User: What chemical problem does this site on the gamma-butyrobetaine hydroxylase-like N-terminal domain-containing protein from Rhodobacterales pose for a 69-residue minibinder?

Target: MINTLAATPDSRALTVTWDSGEESTLSAEILRREARDAYSIRERVDHGVVRVLPGIAITALVQVGHGGVNVHFSDGHDRAIYPFEYLRELVDRFDN

Starting binder: MEYKYGNLTVELEKEDDFTVITIYSDDSYQEAFINPDGKIHAFLFVDGKSKKKTFDEVEDLVEWVDENQ

This is the structural model for those sequences.
């Protein structure tokens, strides 16, 4: 379970504080590339990859229900939603 | 279009040439899309790990999500 979510001061990463006291960081680039909203799924099916602008940043975090967060990005993409279990998966894969 | 399936809310939103499917409750959230050829592509969570699945009918996807909450 997640205790807090916050963008870093430079807006280039998401800091996740877990209920265990663990603290993890996921870059905005990783979050955008690994987005699993329907538009990102379609882009990956059609083109094999989600294209990420250099310098991508987080512009907003919006809570979704009890178990997810909607992350808005500087490229205008505002549909990306990350269930907290997906954030755990991304941390395990990318934030050693 | 929106309807209920048990505790789930199912929304379909038609875009240009595909349809976005959103399935959610207080505790869960899943997205999928219907390809122009009718195949449904989803990224679903099983045992805390994401998996890519396809379905032939929206009902099959919704039933799967309901059973795996």
């Amino acid at each position: 379970m997640i205790n807090t979510l916050a963008a870093t001061p430079d807006s280039r990463a998401l800091t996740v504080t877990w209920d265990s006291g663990e603290e993890s960081t996921l870059s905005a680039e990783i979050l955008r590339r690994e987005a699993r909203d329907a538009y990102s799924i379609r882009e990956r099916v059609d083109h094999g990859v989600v294209r990420v602008l250099p310098g991508i940043a987080i512009t907003a975090l919006v809570q979704v229900g009890h178990g997810g967060v909607n992350v808005h990005f500087s490229d205008g993409h505002d549909r990306a939603i990350y269930p907290f279990e997906y954030l755990r998966e991304l941390v395990d894969r990318f934030d050693n | 279009m929106e309807y209920k399936y048990g505790n789930l809310t199912v929304e379909l939103e038609k875009e240009d040439d595909f349809t976005v499917i959103t399935i959610y409750s207080d505790d869960s959230y899943q997205e999928a899309f219907i390809n122009p050829d009718g195949k449904i592509h989803a990224f679903l969570f099983v045992d805390g790990k994401s998996k890519k699945k396809t379905f032939d009918e929206v009902e099959d996807l919704v039933e799967w999500v309901d059973e795996n909450q």

Model: The site mixes greasy and charged side chains across helices, loops and a strand. The target's Y39, I41, V45, I81 and Y86 offer surface to bury, but among them lie basic R36, R42 and R44 and acidic D37, E85 and E89. A binder must cover the first group without stranding the charges away from water. Every structure here, and every gain, loss or lack of change, is a computational estimate rather than a measurement.

User: What does Q30N/F43E do, on the binder's fourth and fifth strands?

Model: It is predicted to be strongly beneficial. F43 rests against the target's R36 and I41. E43 keeps the I41 contact, adds a backbone hydrogen bond with R36 and forms a salt bridge with R44. N30 also hydrogen-bonds to R36, whereas Q30 has no steady partner. Polar groups seem to suit this arginine-rich patch, though the mutations share the credit. This mutant becomes the template.

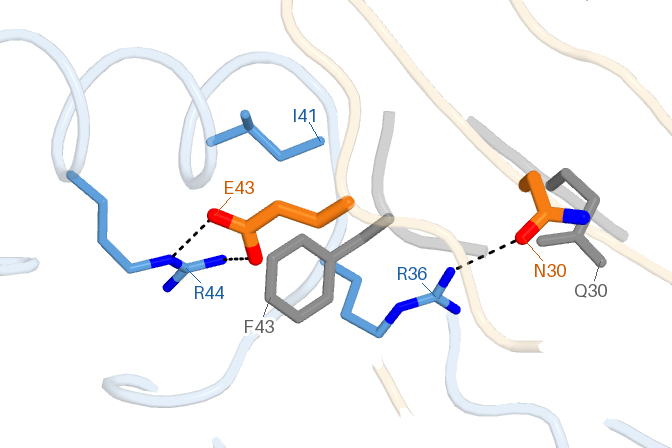
F43E and Q30N beside target R36, I41 and R44, with old side chains gray, new ones orange and target residues blue. Throughout, dashed lines are the polar contacts of just the one model drawn; some don't hold up in repeat predictions, and the text doesn't count them.

User: What about D26E/E31K?

Model: This mutant badly underperforms in silico, and no reliable bound structure emerges. The template's loop residue D26 only grazes target H66, while E31, on the fourth strand, lies against D37 and hydrogen-bonds to the A38 backbone. Reversing that charge may forfeit the bond, but its effect isn't separated from that of D26E.

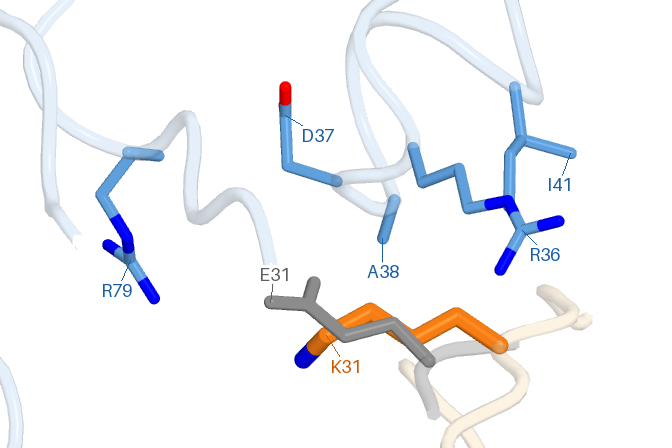
E31K with target R36, D37, A38, I41 and R79.

User: And E43Q/F45K, both on the fifth strand?

Model: Expect a much weaker binder. Q43 still hydrogen-bonds to target R44, but the salt bridge and both hydrogen bonds from positions 30 and 43 to R36 disappear. K45 pairs with target E89, giving up the phenyl ring's broad contact with R36, E85 and Y86. The new ion pair apparently cannot cover these losses.

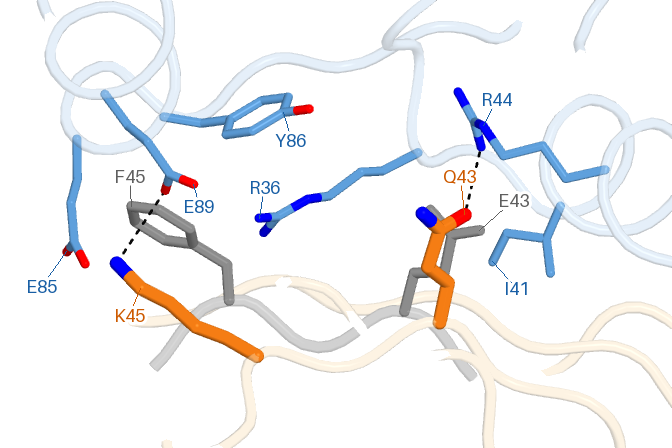
E43Q and F45K among target R36, I41, R44, E85, Y86 and E89.

User: How does E31D/A32N fare, on the fourth strand?

Model: It is predicted to be severely deleterious, leaving the binder's placement uncertain. Aspartate keeps the charge of E31 but may be too short to reach the target's A38 backbone. Alternatively, asparagine may fit poorly where the small A32 brushes A38 and I41.

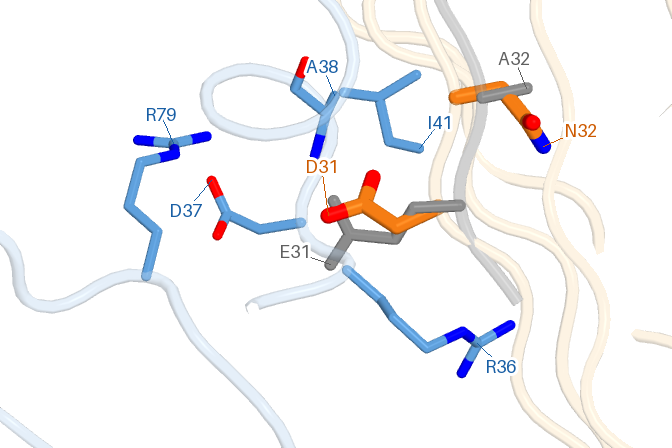
E31D and A32N, overlaid on the template's pose, near target R36, D37, A38, I41 and R79.

User: What happens with E15I/F45M?

Model: The pair is expected to hurt. In its loop, I15 still touches target Y39 but cannot make the glutamate's hydrogen bond. M45 reaches Y86 and E89, a smaller footprint than phenylalanine's. The target's R36 also changes partners, losing its hydrogen bonds with N30 and E43 while gaining one with S50 and a salt bridge to E43.

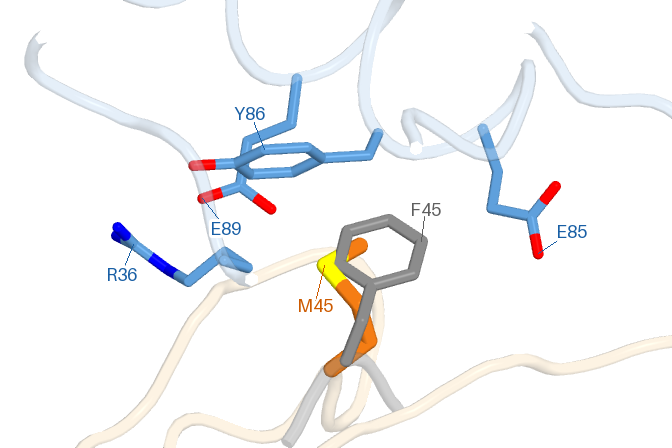
F45M next to target R36, E85, Y86 and E89.

User: And Y29M/F45G?

Model: These mutations are predicted to destabilize the complex. M29, on the fourth strand, leans on target I81 as the tyrosine does. G45 has no side chain to cover E85 and Y86, which is a plausible cost, and the N30 and E43 hydrogen bonds with R36 vanish again.

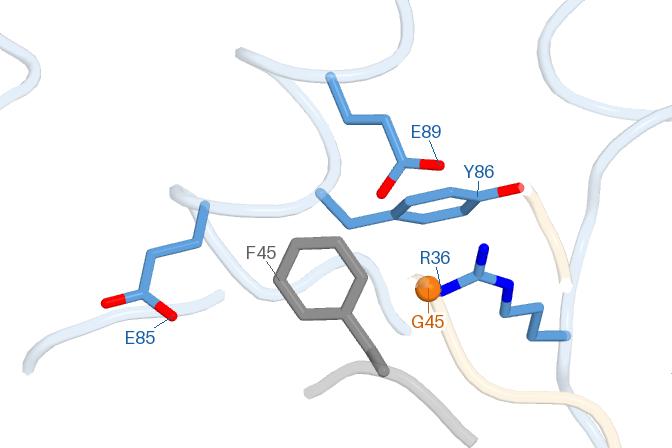
F45G with target R36, E85, Y86 and E89.

User: What does E11I/V20P do, on the second and third strands?

Model: It outperforms the template in silico. V20 touches target A38, while the compact proline ring meets both A38 and Y39, perhaps fitting more snugly. Position 11 has no steady target contact with either residue, so any contribution is probably indirect. Although S50 loses a hydrogen bond to target E89, both mutations carry forward.

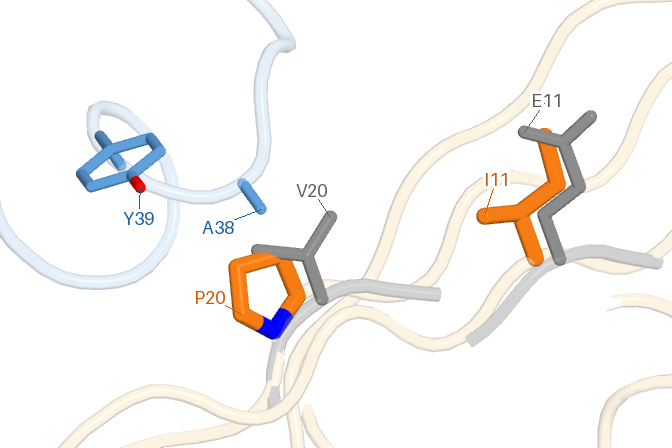
V20P and E11I, with target A38 and Y39.

User: What about S50V, on the sixth strand?

Model: This mutant is expected to be a stronger binder. Serine only skims the target's R36, Y86 and E89, whereas valine settles against Y86. A branched nonpolar side chain likely complements that ring better, and valine also favors strands. V50 joins the template.

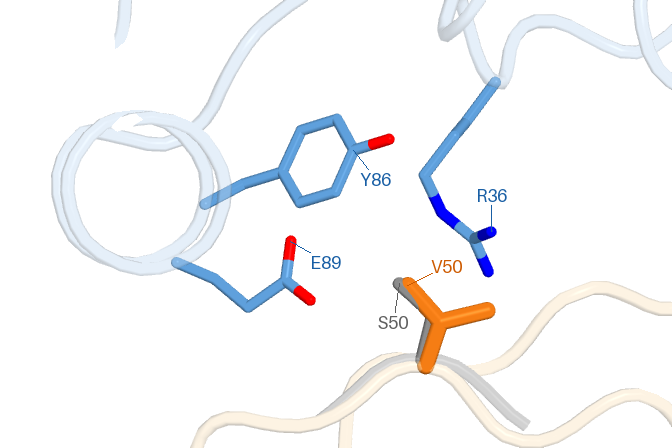
S50V beside target R36, Y86 and E89.

User: And Y29F/A32L?

Model: It is predicted to be highly deleterious. F29 keeps the contact with target I81, while L32 presses against D37 and A38 where alanine scarcely touches the target. P20 loses A38, and E43 loses its backbone hydrogen bond with R36, despite a new salt bridge from binder E13 to R79. Crowding by leucine is plausible, though the missing tyrosine hydroxyl could matter too.

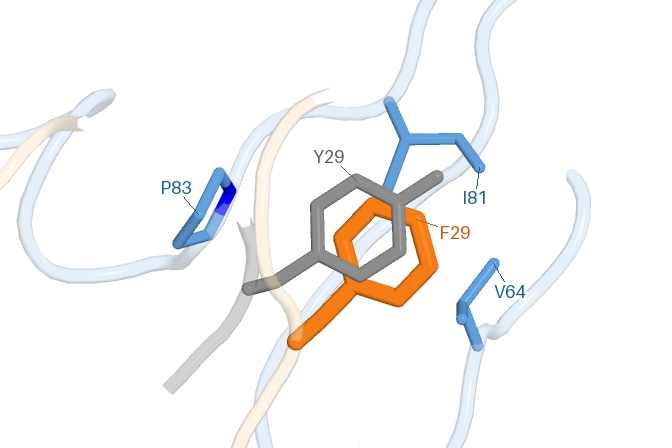
Y29F near target V64, I81 and P83.

User: Does T22I, on the third strand, change anything?

Model: It is predicted to be neutral. Neither threonine nor isoleucine steadily contacts the target, and P20 slips off A38 without evident cost. The template keeps T22.

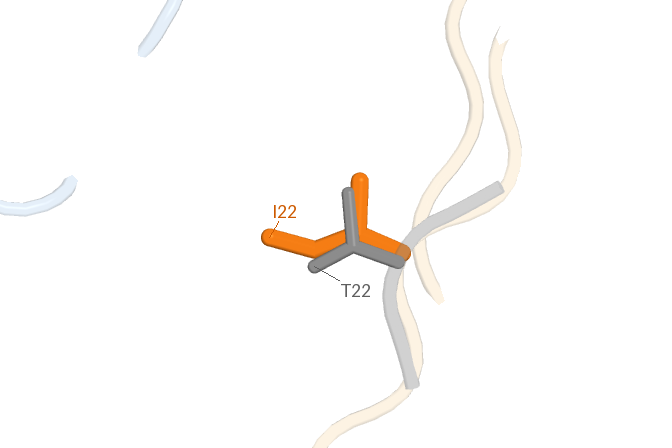
T22I, with no target residue close enough to draw.

User: How about F18L/P20R/E43L?

Model: The trio is expected to hurt badly, and no dependable complex is modelled. It shrinks the loop residue covering target A38, Y39 and R42, puts a long cation in place of the compact proline, and removes the acid paired with R44. Any of these could be responsible.

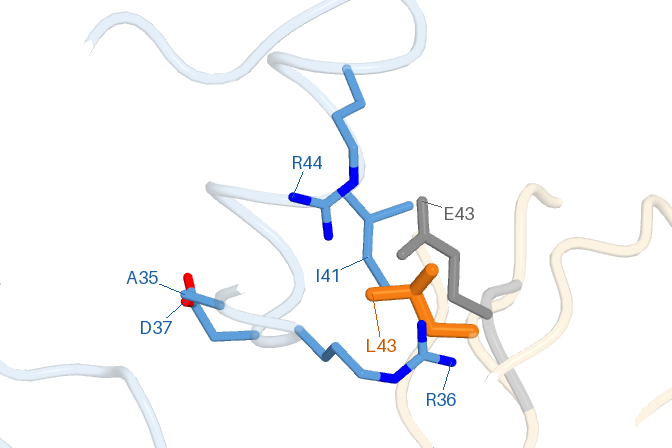
E43L, overlaid on the template's pose, with target A35, R36, D37, I41 and R44.

User: What comes of H41Y/F45L/W64Y?

Model: Together they are predicted to stabilize the complex. The binder's Y41, on the fifth strand, covers target V45 as histidine does, with a larger ring. L45 keeps E85 and Y86 but releases E89, and loop residue G48 gains a backbone hydrogen bond with E85. Y64, in the helix, has no steady target contact, like the tryptophan. Leucine may let the loop approach more closely, but no mutation is isolated. All three enter the template.

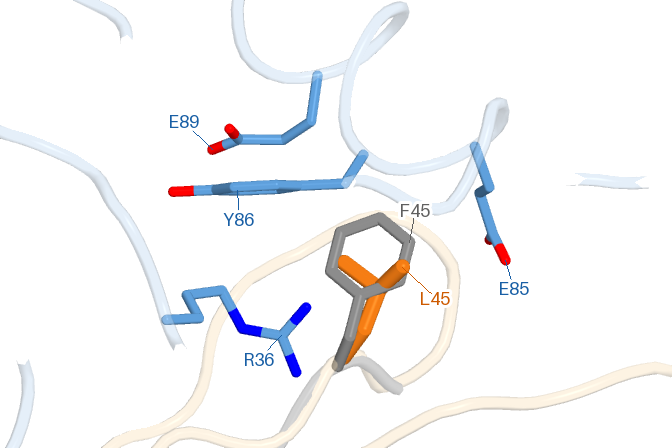
F45L against target R36, E85, Y86 and E89.

User: And L45R?

Model: It underperforms in silico. Arginine keeps the contacts with target E85 and Y86 and adds a salt bridge to E89. However, G48 loses its hydrogen bond with E85, and N30 and E43 lose theirs with R36. The long, charged side chain seems to disturb more than it supplies.

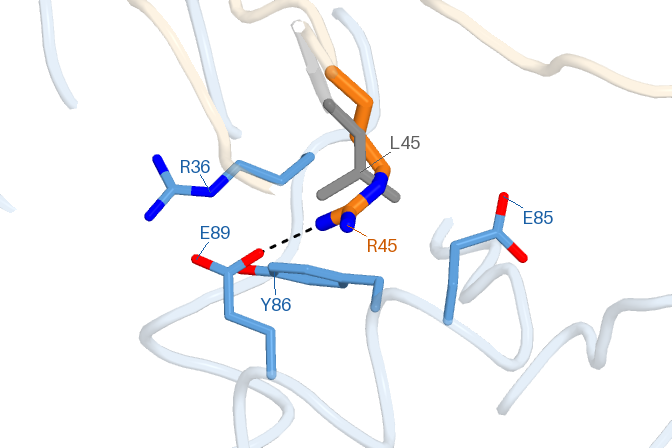
L45R with target R36, E85, Y86 and E89.

User: What does E43K do?

Model: It is expected to give a far weaker binder. Lysine retains the backbone hydrogen bond with target R36 and the contact with I41, but sets a positive charge beside R44 where the salt bridge stood. With the other contacts preserved, this is the clearest evidence that charge matters here.

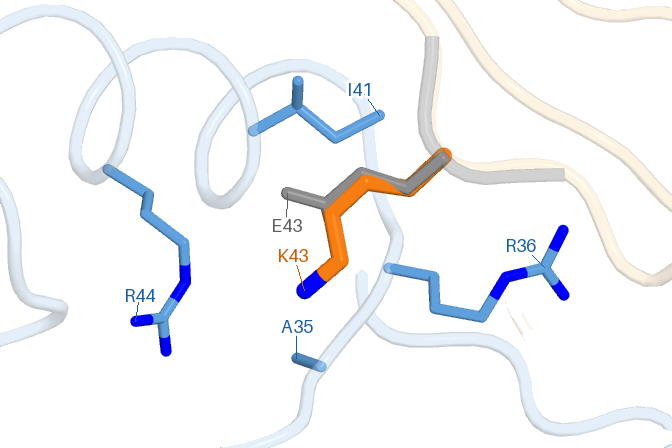
E43K near target A35, R36, I41 and R44.

User: What about Y41R/L45A?

Model: This combination is predicted to destabilize the complex greatly. The binder's R41 still touches target V45, but offers a charged chain to a nonpolar partner. A45 no longer reaches E85 or Y86, and G48's hydrogen bond goes. Both changes plausibly erode nonpolar burial.

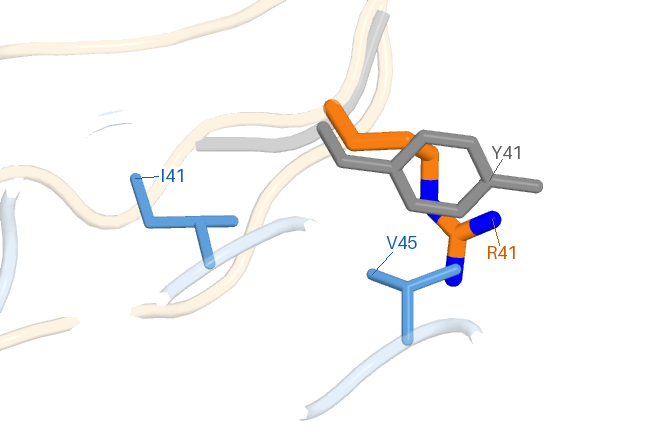
Y41R beside target I41 and V45.

User: And E15Q?

Model: It performs about the same in silico. Glutamine gives up the hydrogen bond to target Y39 and only brushes the ring, so that bond seems dispensable. This also hints that F45M mattered more in E15I/F45M. The template retains E15.

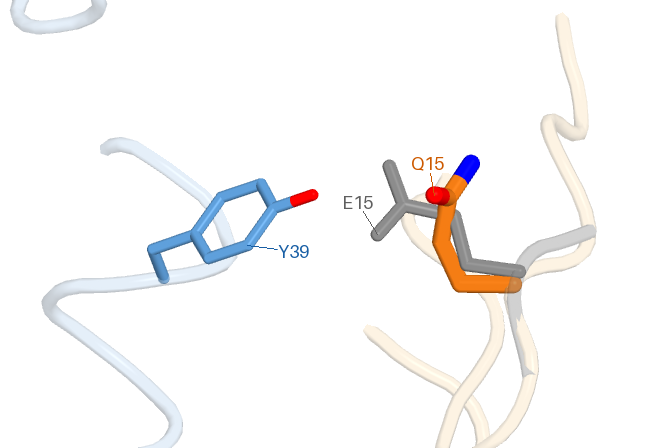
E15Q next to target Y39.

User: How does E43M/G48D fare?

Model: It is predicted to be deleterious. Methionine lies along target R36, I41 and R44 and keeps the backbone hydrogen bond, but cannot form the salt bridge. D48 loses glycine's hydrogen bond with E85 and brings an acid close to both E85 and E89. Either change could account for the decline.

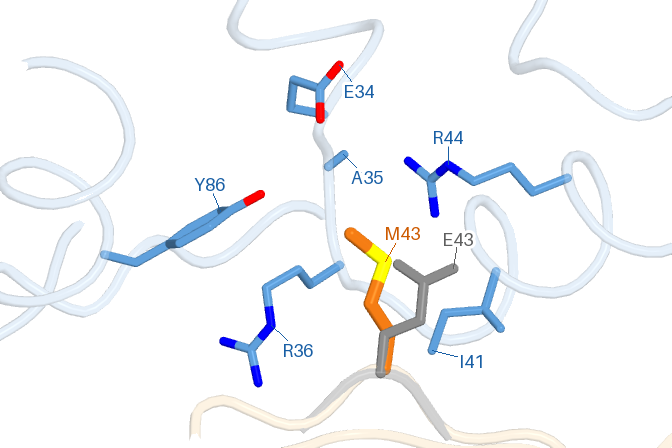
E43M among target E34, A35, R36, I41, R44 and Y86.

User: What about D47N, in the same loop as G48?

Model: It is expected neither to help nor to hurt. Aspartate and asparagine both make only glancing contact with target E85, so removing the charge probably relieves little repulsion. D47 stays.

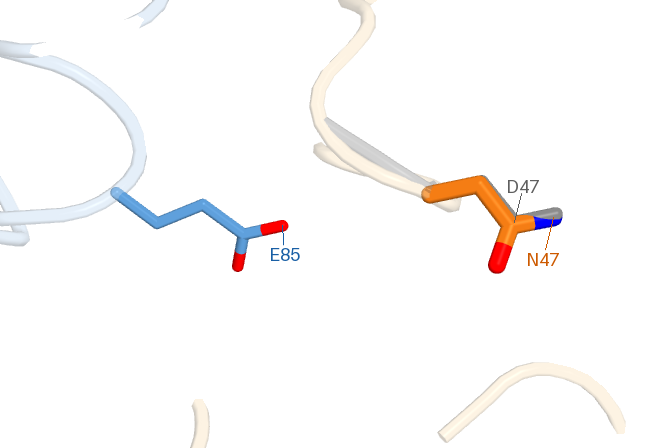
D47N near target E85.

User: Which design comes out best, and what does this target want?

Model: The best carries E11I/V20P/Q30N/H41Y/F43E/F45L/S50V/W64Y. It is expected to be a much stronger binder than the starting design, and its interface is modelled with confidence.

Final binder: MEYKYGNLTVILEKEDDFTPITIYSDDSYNEAFINPDGKIYAELLVDGKVKKKTFDEVEDLVEYVDENQ

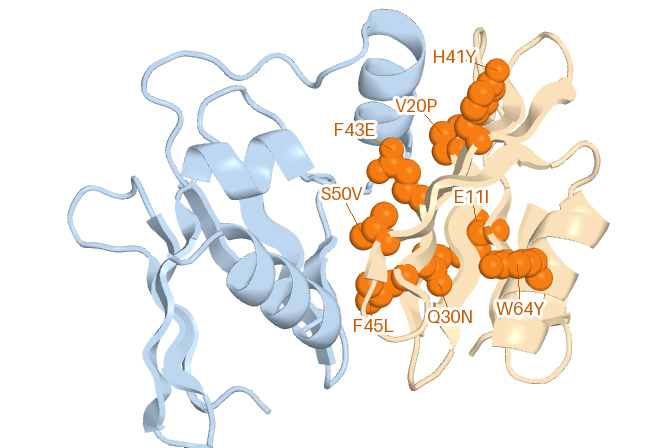
The final complex, with the target pale blue, the binder pale orange and side chains that differ from the start as orange spheres.

The predictions favor an acid at binder position 43, paired with target R44, and N30 hydrogen-bonded to R36. They favor keeping E31 against the target's A38 backbone with a small alanine at 32, although those two positions change only alongside others.

Around this polar center, they favor nonpolar cover: the binder's F18 and P20 near target A38, Y29 on I81, Y41 on V45, and L45 and V50 on Y86. Glycine at 48 bonds to E85 through its backbone. The binder's F33, over I41, R42 and V45, and D17, paired with R42, persist but are never varied. Positions 15, 22 and 47 tolerate the single swaps tried.

The predictions argue against a positive charge at 43 and against trading leucine at 45 for a salt bridge. Less certainly, they also disfavor a tiny residue at 45, bulk at 32, or a shorter or oppositely charged side chain at 31.